The target is a bacterial DUF7694 domain-containing protein, or possibly one domain of it.

Target sequence: MKPVYLGEVWPGCKAYRFGECTVLVERHRKIGWHMSISHPNRYPTWDEIRDARYELVPDDVTMAMLLPPRREYVNLHQNCFHLHEIKE

Starting nanobody, numbered sequentially along the chain: QVQLVESGGGLVQAGGSLRLSCTASGYTFNLFLMAWYRQAPGKERELVAAIYDNGRTNYADSVKGRFTISRDNTKNTVSLQMDSLKPEDTAVYYCNAVRIDYRADRLEHFWGQGTQVTVSS

This is the structural model for those sequences.
């Protein structure tokens, strides 16, 4: 599945449609890569997260996912996962 | 097709506070993100703060801890509470809203006309 580029939400933050998901990718000079993935009606699946990460962030970047607290998983305004670069 | 109306700008002493407000009207379906930008004379417009429809926020480093963005999705209103204002914050502040156009696979950006904020020494 290939991402479809939608434009920038702000300078340096690129938006993509990835299947039914929306993915934002930003490369910050100080903190590195950040990716978010969301779906309007449900949480993204692990396959969607994995596939978007490998399509949109270079393979040689180590990424960690910030899991929201479990209470936030029931909040429909937070159908979103965030991945950020880990530096050694 | 989306109208953004800003309010709350003005003149304030350094260390003071202002609250900006922006309301979206018209076809406001699927406004994914609302944001505040600012532009000082002779400078490029810069992102100040953004807030997603899910409540997540993003701030420029220069305003973290001093500015707070908030959003009311039922009224399609975004606000920027600006505290501990500095002369460097003097600029025209612009409201921005972003919609995803799934038919055209592109973002649509809508802009307000701007409101002047002047912080005196």
């Amino acid at each position: 599945m290939k991402p479809v580029y939608l434009g920038e939400v702000w300078p340096g933050c690129k938006a993509y449609r990835f299947g039914e998901c929306t993915v934002l990718v930003e490369r910050h000079r100080k903190i590195g890569w950040h990716m978010s993935i969301s779906h309007p009606n449900r949480y993204p699946t692990w396959d969607e997260i994995r596939d978007a990460r490998y399509e949109l962030v270079p393979d040689d970047v180590t990424m960690a996912m910030l899991l929201p607290p479990r209470r936030e998983y029931v909040n429909l305004h937070q159908n979103c996962f965030h991945l950020h670069e880990i530096k050694e | 097709q989306v109208q953004l109306v800003e309010s709350g700008g003005g003149l304030v002493q350094a260390g003071g506070s202002l609250r900006l407000s922006c309301t979206a009207s018209g076809y406001t379906f699927n406004l994914f993100l609302m944001a505040w930008y600012r532009q000082a004379p002779g400078k490029e417009r810069e992102l100040v703060a953004a807030i997603y429809d899910n409540g997540r926020t993003n701030y420029a480093d220069s305003v973290k801890g001093r500015f707070t963005i908030s959003r009311d999705n039922t009224k399609n209103t975004v606000s920027l509470q600006m505290d501990s204002l500095k002369p460097e914050d003097t600029a025209v502040y612009y409201c921005n809203a972003v919609r995803i156009d799934y038919r055209a696979d592109r973002l649509e950006h809508f802009w307000g006309q701007g409101t002047q904020v002047t912080v005196s020494s």

All structures and effects on binding described here are computed predictions, and none has been measured.

The first design carries Leu107→Asn in the binder's CDR3. The leucine lies against target Leu6, Gly7, Glu8, Val9 and Ala15, and forms a backbone-to-backbone hydrogen bond with Leu6. If this change is introduced, binding is predicted to weaken. The variant cannot be placed reliably, probably because a polar amide suits this largely nonpolar strand surface poorly. The starting design remains the running best.

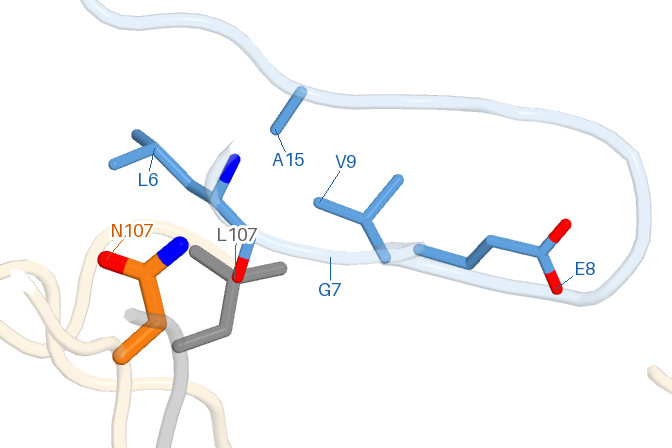
Leu107→Asn, overlaid on the earlier pose, beside target Leu6, Val9 and Ala15, with the old side chain gray, the new one orange and target residues blue. Throughout, dashed lines are the polar contacts of just the one model drawn; only those that persist from model to model count as bonds in the text.

The next design pairs Phe32→Ser in CDR1 with Ala50→Phe in CDR2. Phe32 rests on target Thr22 and Leu24, and Ala50 on Trp10. As a result of these changes, predicted affinity is lost, and no dependable pose emerges. Serine may leave a gap, or phenylalanine may crowd the tryptophan. Neither is kept.

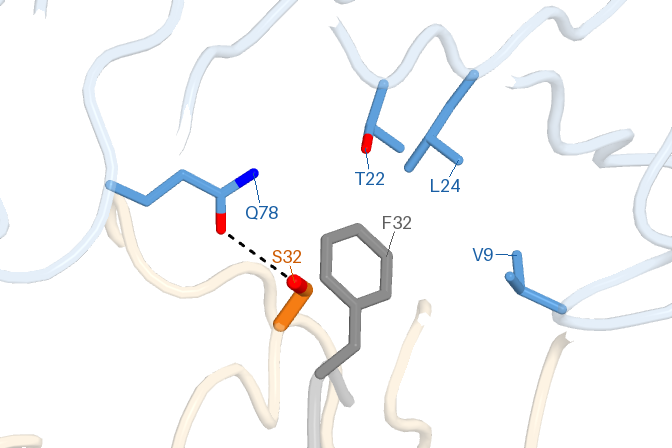
Phe32→Ser near target Val9, Thr22, Leu24 and Gln78.

Met34→Phe in CDR1 comes with His109→Arg in CDR3. The methionine has no consistent target contact, while the histidine touches target Val9 and hydrogen-bonds to the Glu8 backbone. Together the changes render the binder stickier in the prediction, and this design becomes the running best. Arg109 bonds to the backbones of both Glu8 and Val9, whereas Phe34 only grazes target Trp10. Binder Ala35 and Tyr52 gain contacts with that tryptophan as Asn58 leaves it. Arginine's reach may help, though this comparison cannot divide the credit.

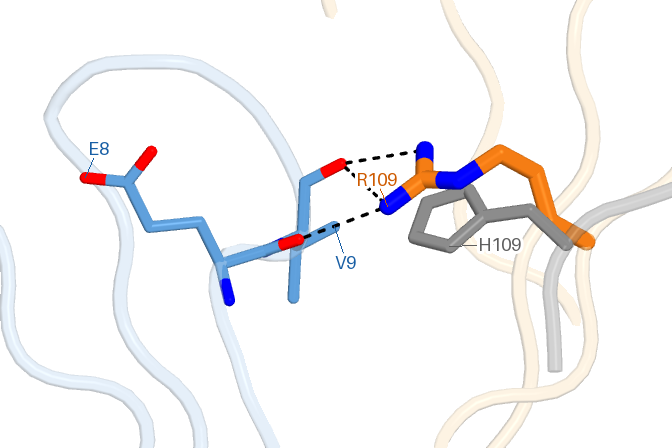
His109→Arg beside target Glu8 and Val9.

Arg109→His then replaces the arginine bonded to the target's Glu8 and Val9 backbones, leaving Phe34 in place. The variant's predicted affinity is lower than that of the running best. Histidine keeps the Glu8 bond but merely packs against Val9, which suggests that arginine's hydrogen bonding is useful in this setting. Arg109 stays.

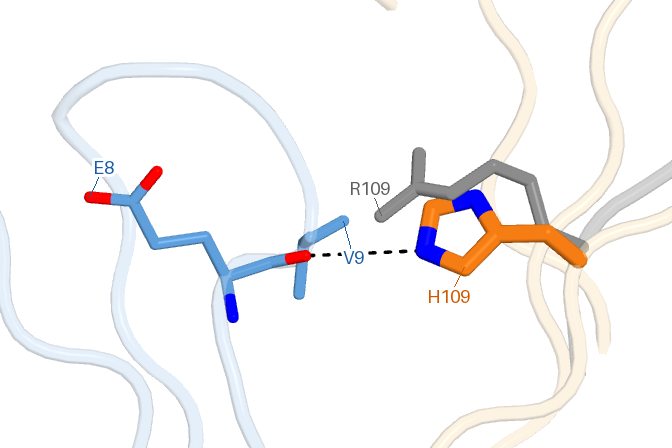
Arg109→His beside target Glu8 and Val9.

The following design combines Leu33→Pro in CDR1 with Val98→Phe in CDR3. Both original residues touch target Val9, and the leucine also meets Trp10. With these changes, binding is expected to improve, and both enter the running best. Pro33 sits against target Trp10 and Leu24, and Phe98 spans Val9 and Leu24, while binder Tyr52 gains contact with target His34 and His82. The two rings plausibly cover the hydrophobic face of the strands more completely.

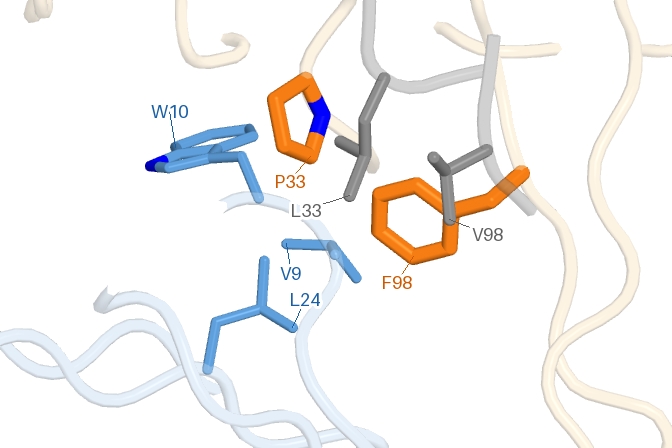
Leu33→Pro and Val98→Phe with target Val9, Trp10 and Leu24.

Tyr52→Asn in CDR2 is joined by Asp105→Ala in CDR3. The tyrosine contacts target Trp10, Leu24, His34 and His82 and hydrogen-bonds to Glu26; the aspartate touches target Val4 and forms a salt bridge with Arg17. The pair costs a great deal of predicted affinity and is discarded. No reliable pose is found, and losing either the broad aromatic contact or the charge pair could be responsible.

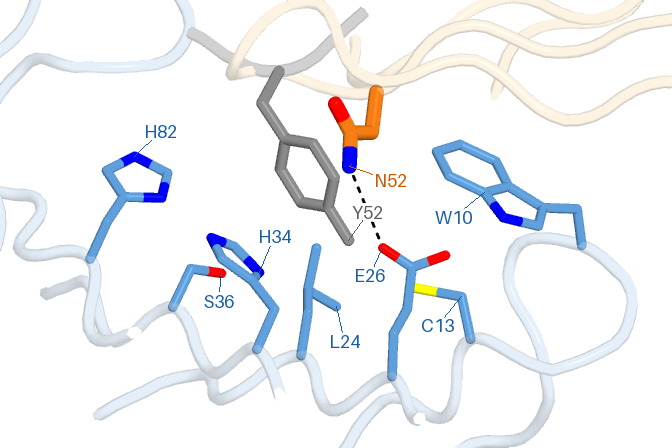
Tyr52→Asn among target Trp10, Leu24, Glu26, His34 and His82.

Another design makes Leu31→Ile in CDR1, where leucine touches target Asn79, and Asn54→Asp in CDR2, where asparagine touches target His82. These changes leave the modelled binder far less sticky, and the running best stands. The pose is uncertain. Both preserve size, so altered branching or the added negative charge may be at fault.

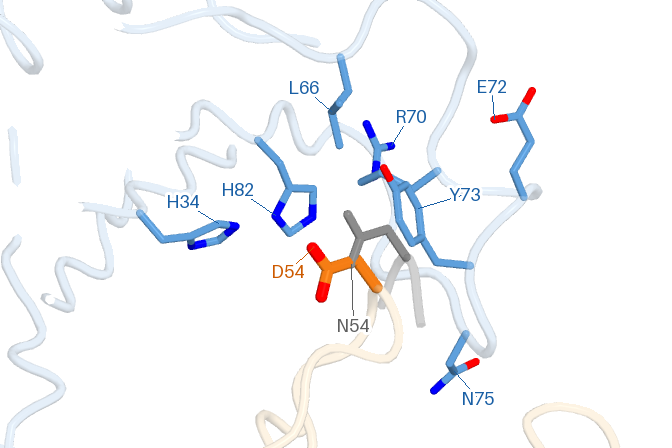
Asn54→Asp near target His34, Leu66, Glu72 and His82.

Leu107→Asn is now applied to the running best, whose leucine covers target Leu6, Gly7 and Val9. The variant's computed affinity is much lower, and it is set aside. Again the binder finds no trustworthy placement. The same direction of effect in two backgrounds supports a preference for a hydrophobic side chain here.

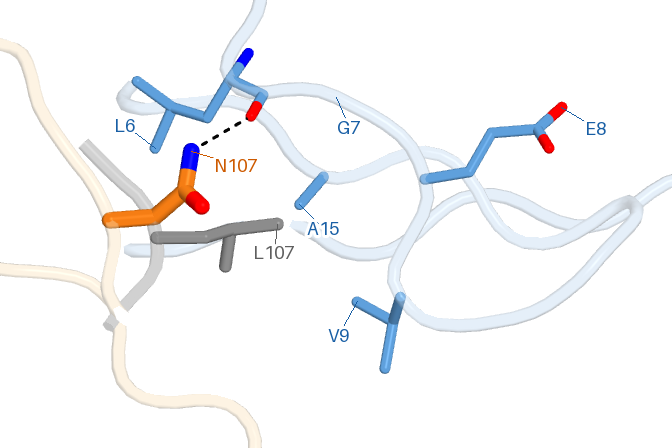
Leu107→Asn beside target Leu6, Gly7, Glu8, Val9 and Ala15.

Asp53→Leu alters a CDR2 residue that lies against target Cys80 and hydrogen-bonds to His82. If leucine is introduced, binding is predicted to weaken sharply, so the aspartate stays. The variant's position is unresolved, but leucine's side chain cannot form that hydrogen bond. This part of the target appears to prefer a polar partner to extra hydrophobic surface.

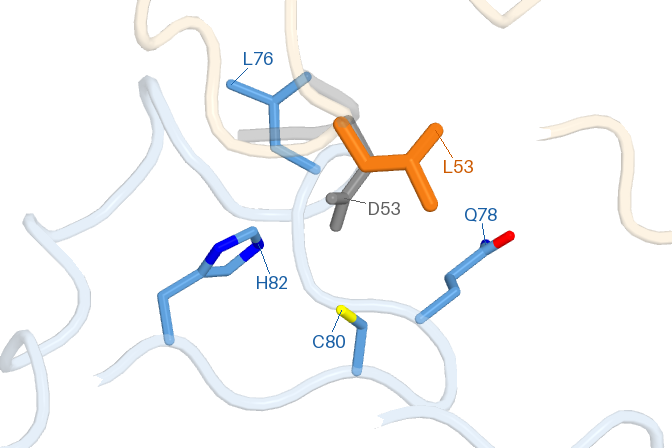
Asp53→Leu near target Leu76, Gln78, Cys80 and His82.

Pro33→Thr and Ala50→Asp change two binder residues that rest on target Trp10, the proline also reaching Leu24. As a result, much predicted affinity is lost, and neither is retained. No convincing pose is obtained. Both bring polar groups to a nonpolar patch, and burying a carboxylate could be especially costly, although their effects are not separated.

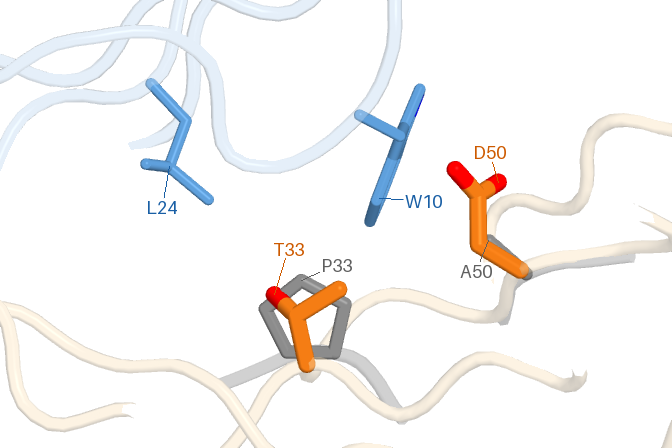
Pro33→Thr and Ala50→Asp, overlaid on the earlier pose, with target Trp10 and Leu24.

Leu31→Ile next accompanies Asn54→Phe, at the binder positions touching target Asn79 and His82 respectively. The combination renders the binder much less sticky in the prediction and is dropped. Phe54 reaches target His34, Leu66 and His82, but Ile31 has no stable contact and the pose moves. Binder Arg56 gains a salt bridge with target Glu26, while Phe32 leaves target Thr22 and Pro33 leaves Trp10 and Leu24. The new contacts apparently fail to repay the loss of central packing.

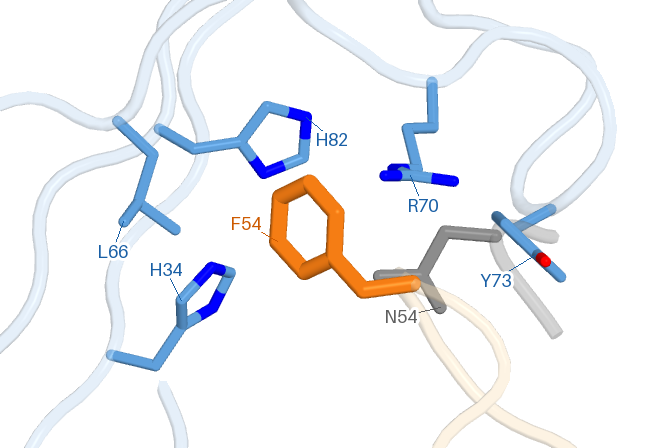
Asn54→Phe with target His34, Leu66 and His82, the old binder overlaid on the new pose.

Phe98→Leu exchanges the binder ring spanning target Val9 and Leu24 for an aliphatic side chain. Compared with the running best, this variant is expected to have far lower affinity, and Phe98 stays. Leucine still touches Val9 but no longer Leu24. Because the change is made alone, it suggests that hydrophobicity is insufficient here without the ring's reach.

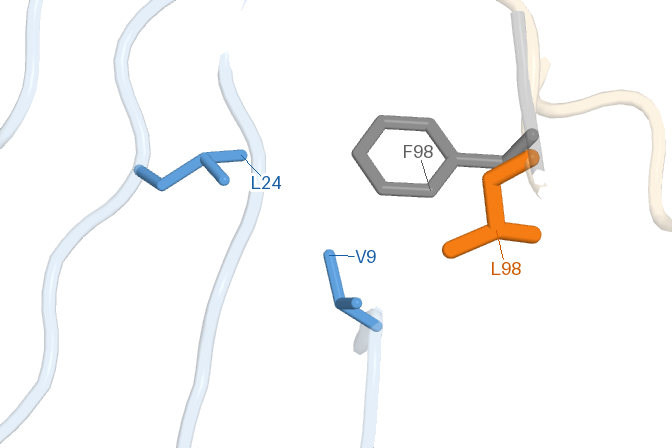
Phe98→Leu beside target Val9 and Leu24.

Asn58→Tyr in CDR2 is combined with Asp105→Ala. The asparagine hydrogen-bonds to target Glu26, and the aspartate meets target Val4 and pairs with Arg17. With both introduced, modelled binding weakens greatly, and the running best is unchanged. There is no reliable pose to inspect. Alanine cannot form the salt bridge, but the bulky tyrosine may also fit poorly beside Glu26.

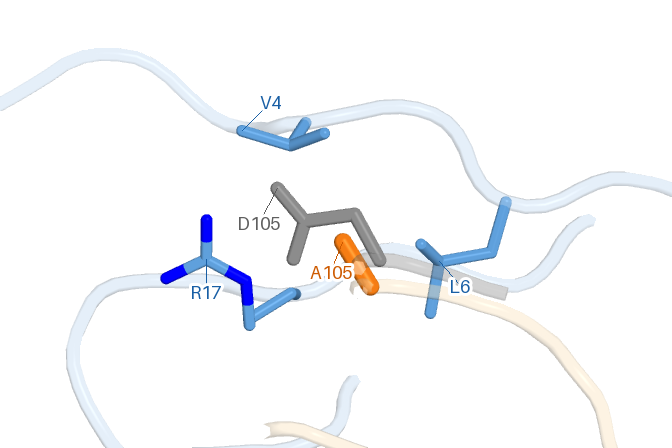
Asp105→Ala near target Val4, Leu6 and Arg17.

Asn30→Asp changes a CDR1 residue that brushes target His77, while Tyr52→Asp replaces the ring set among target Trp10, Leu24, Glu26, His34 and His82. Predicted affinity falls steeply as a result, and the design is not kept. The pose shifts: Asp30 skims target Leu76 and His77, Asp52 only grazes His82, and binder Asp53 loses Cys80 and His82. As with asparagine, a short side chain at 52 probably cannot replace the ring, though neither is tested alone.

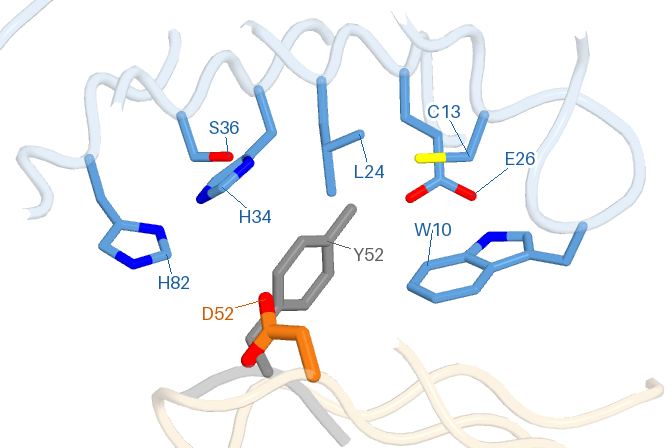
Tyr52→Asp among target Trp10, Leu24, Glu26, His34 and His82.

Asn54→Ser and Asp105→Thr alter the binder's contact with target His82 and its salt bridge to target Arg17. They make the binder far less sticky by prediction, and both are rejected. The pose is again indeterminate. Threonine, like alanine, lacks the charge that complements Arg17, but the shorter serine could contribute too.

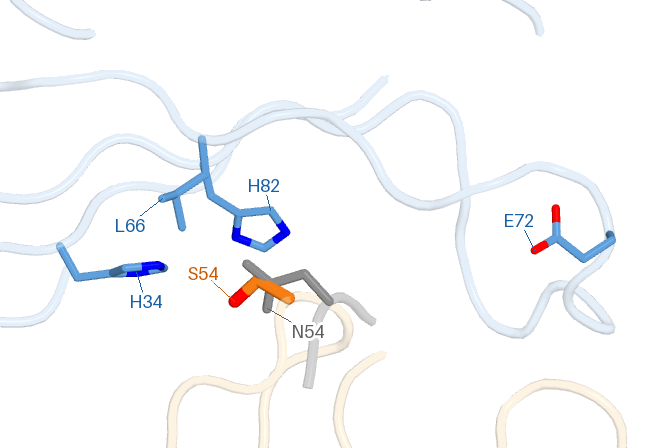
Asn54→Ser near target His34, Leu66, Glu72 and His82.

Leu31→Ile, at the contact with target Asn79, is paired with Tyr102→Glu in CDR3. The tyrosine lies against target Arg17 and Pro40 and hydrogen-bonds to Thr22. The variant's predicted affinity is lower than that of the running best, which is retained. Ile31 brushes target His77, and Glu102 makes only faint contact with Arg17, Glu20 and Pro40. An opposite charge near Arg17 seems not to replace aromatic packing, although isoleucine may share the blame.

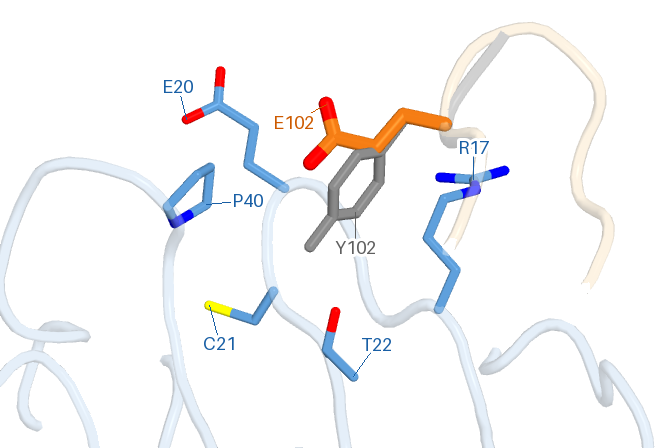
Tyr102→Glu near target Arg17, Glu20, Thr22 and Pro40.

Arg109→His is revisited with Pro33 and Phe98 present. The arginine touches target Val9 and bonds to the Glu8 and Val9 backbones. If histidine is introduced here, binding is predicted to improve, and this design becomes the running best. His109 keeps the Glu8 bond and Val9 packing. Binder Leu107 regains its backbone bond to target Leu6, which Asp105 now also touches, although Tyr102 loses its bond to target Thr22 and Tyr52 leaves Leu24. Histidine may let CDR3 settle along the strand; since the same change earlier lowered predicted affinity, its effect appears to depend on its neighbours.

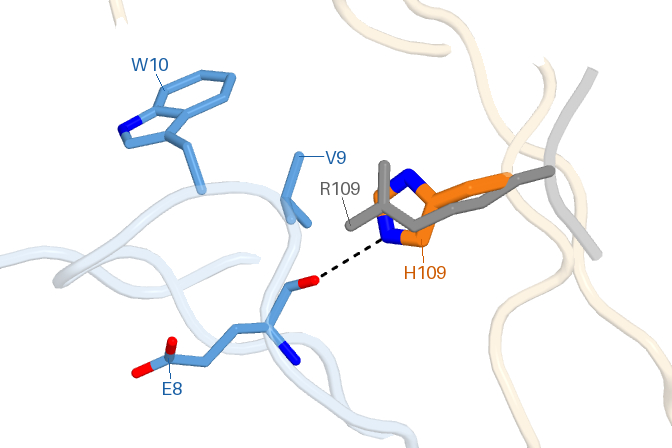
Arg109→His beside target Glu8, Val9 and Trp10.

This design is the best overall, differing from the start by Leu33→Pro, Met34→Phe and Val98→Phe. Its predicted binding is far better than the starting nanobody's, and its modelled interface is of moderate confidence.

Final sequence: QVQLVESGGGLVQAGGSLRLSCTASGYTFNLFPFAWYRQAPGKERELVAAIYDNGRTNYADSVKGRFTISRDNTKNTVSLQMDSLKPEDTAVYYCNAFRIDYRADRLEHFWGQGTQVTVSS

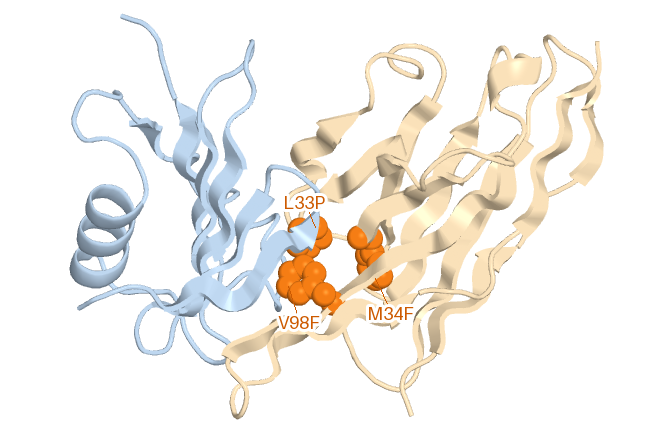
The final complex, with the target pale blue, the binder pale orange and side chains differing from the start as orange spheres.

The predictions favor a binder that covers target Val9, Trp10 and Leu24 with close-fitting nonpolar groups: phenylalanine at 98, proline at 33 and a small alanine at 50. Along the target's Leu6 to Val9 strand, they favor leucine at 107 and a backbone hydrogen-bond partner at 109, histidine once Pro33 and Phe98 are present. Around this core, binder Asp53 supplies a hydrogen bond to target His82. Evidence from paired changes, which is less direct, supports keeping binder Phe32 against Thr22, Tyr52 among Trp10, Glu26 and the histidines, Asn54 at His82, Asn58 at Glu26, and Tyr102 and an acidic Asp105 at Arg17. The predictions discourage polar groups on the hydrophobic face, smaller replacements for the contacting aromatic rings, removal of hydrogen-bonding or charged partners, and peripheral contacts gained at the expense of the central packing.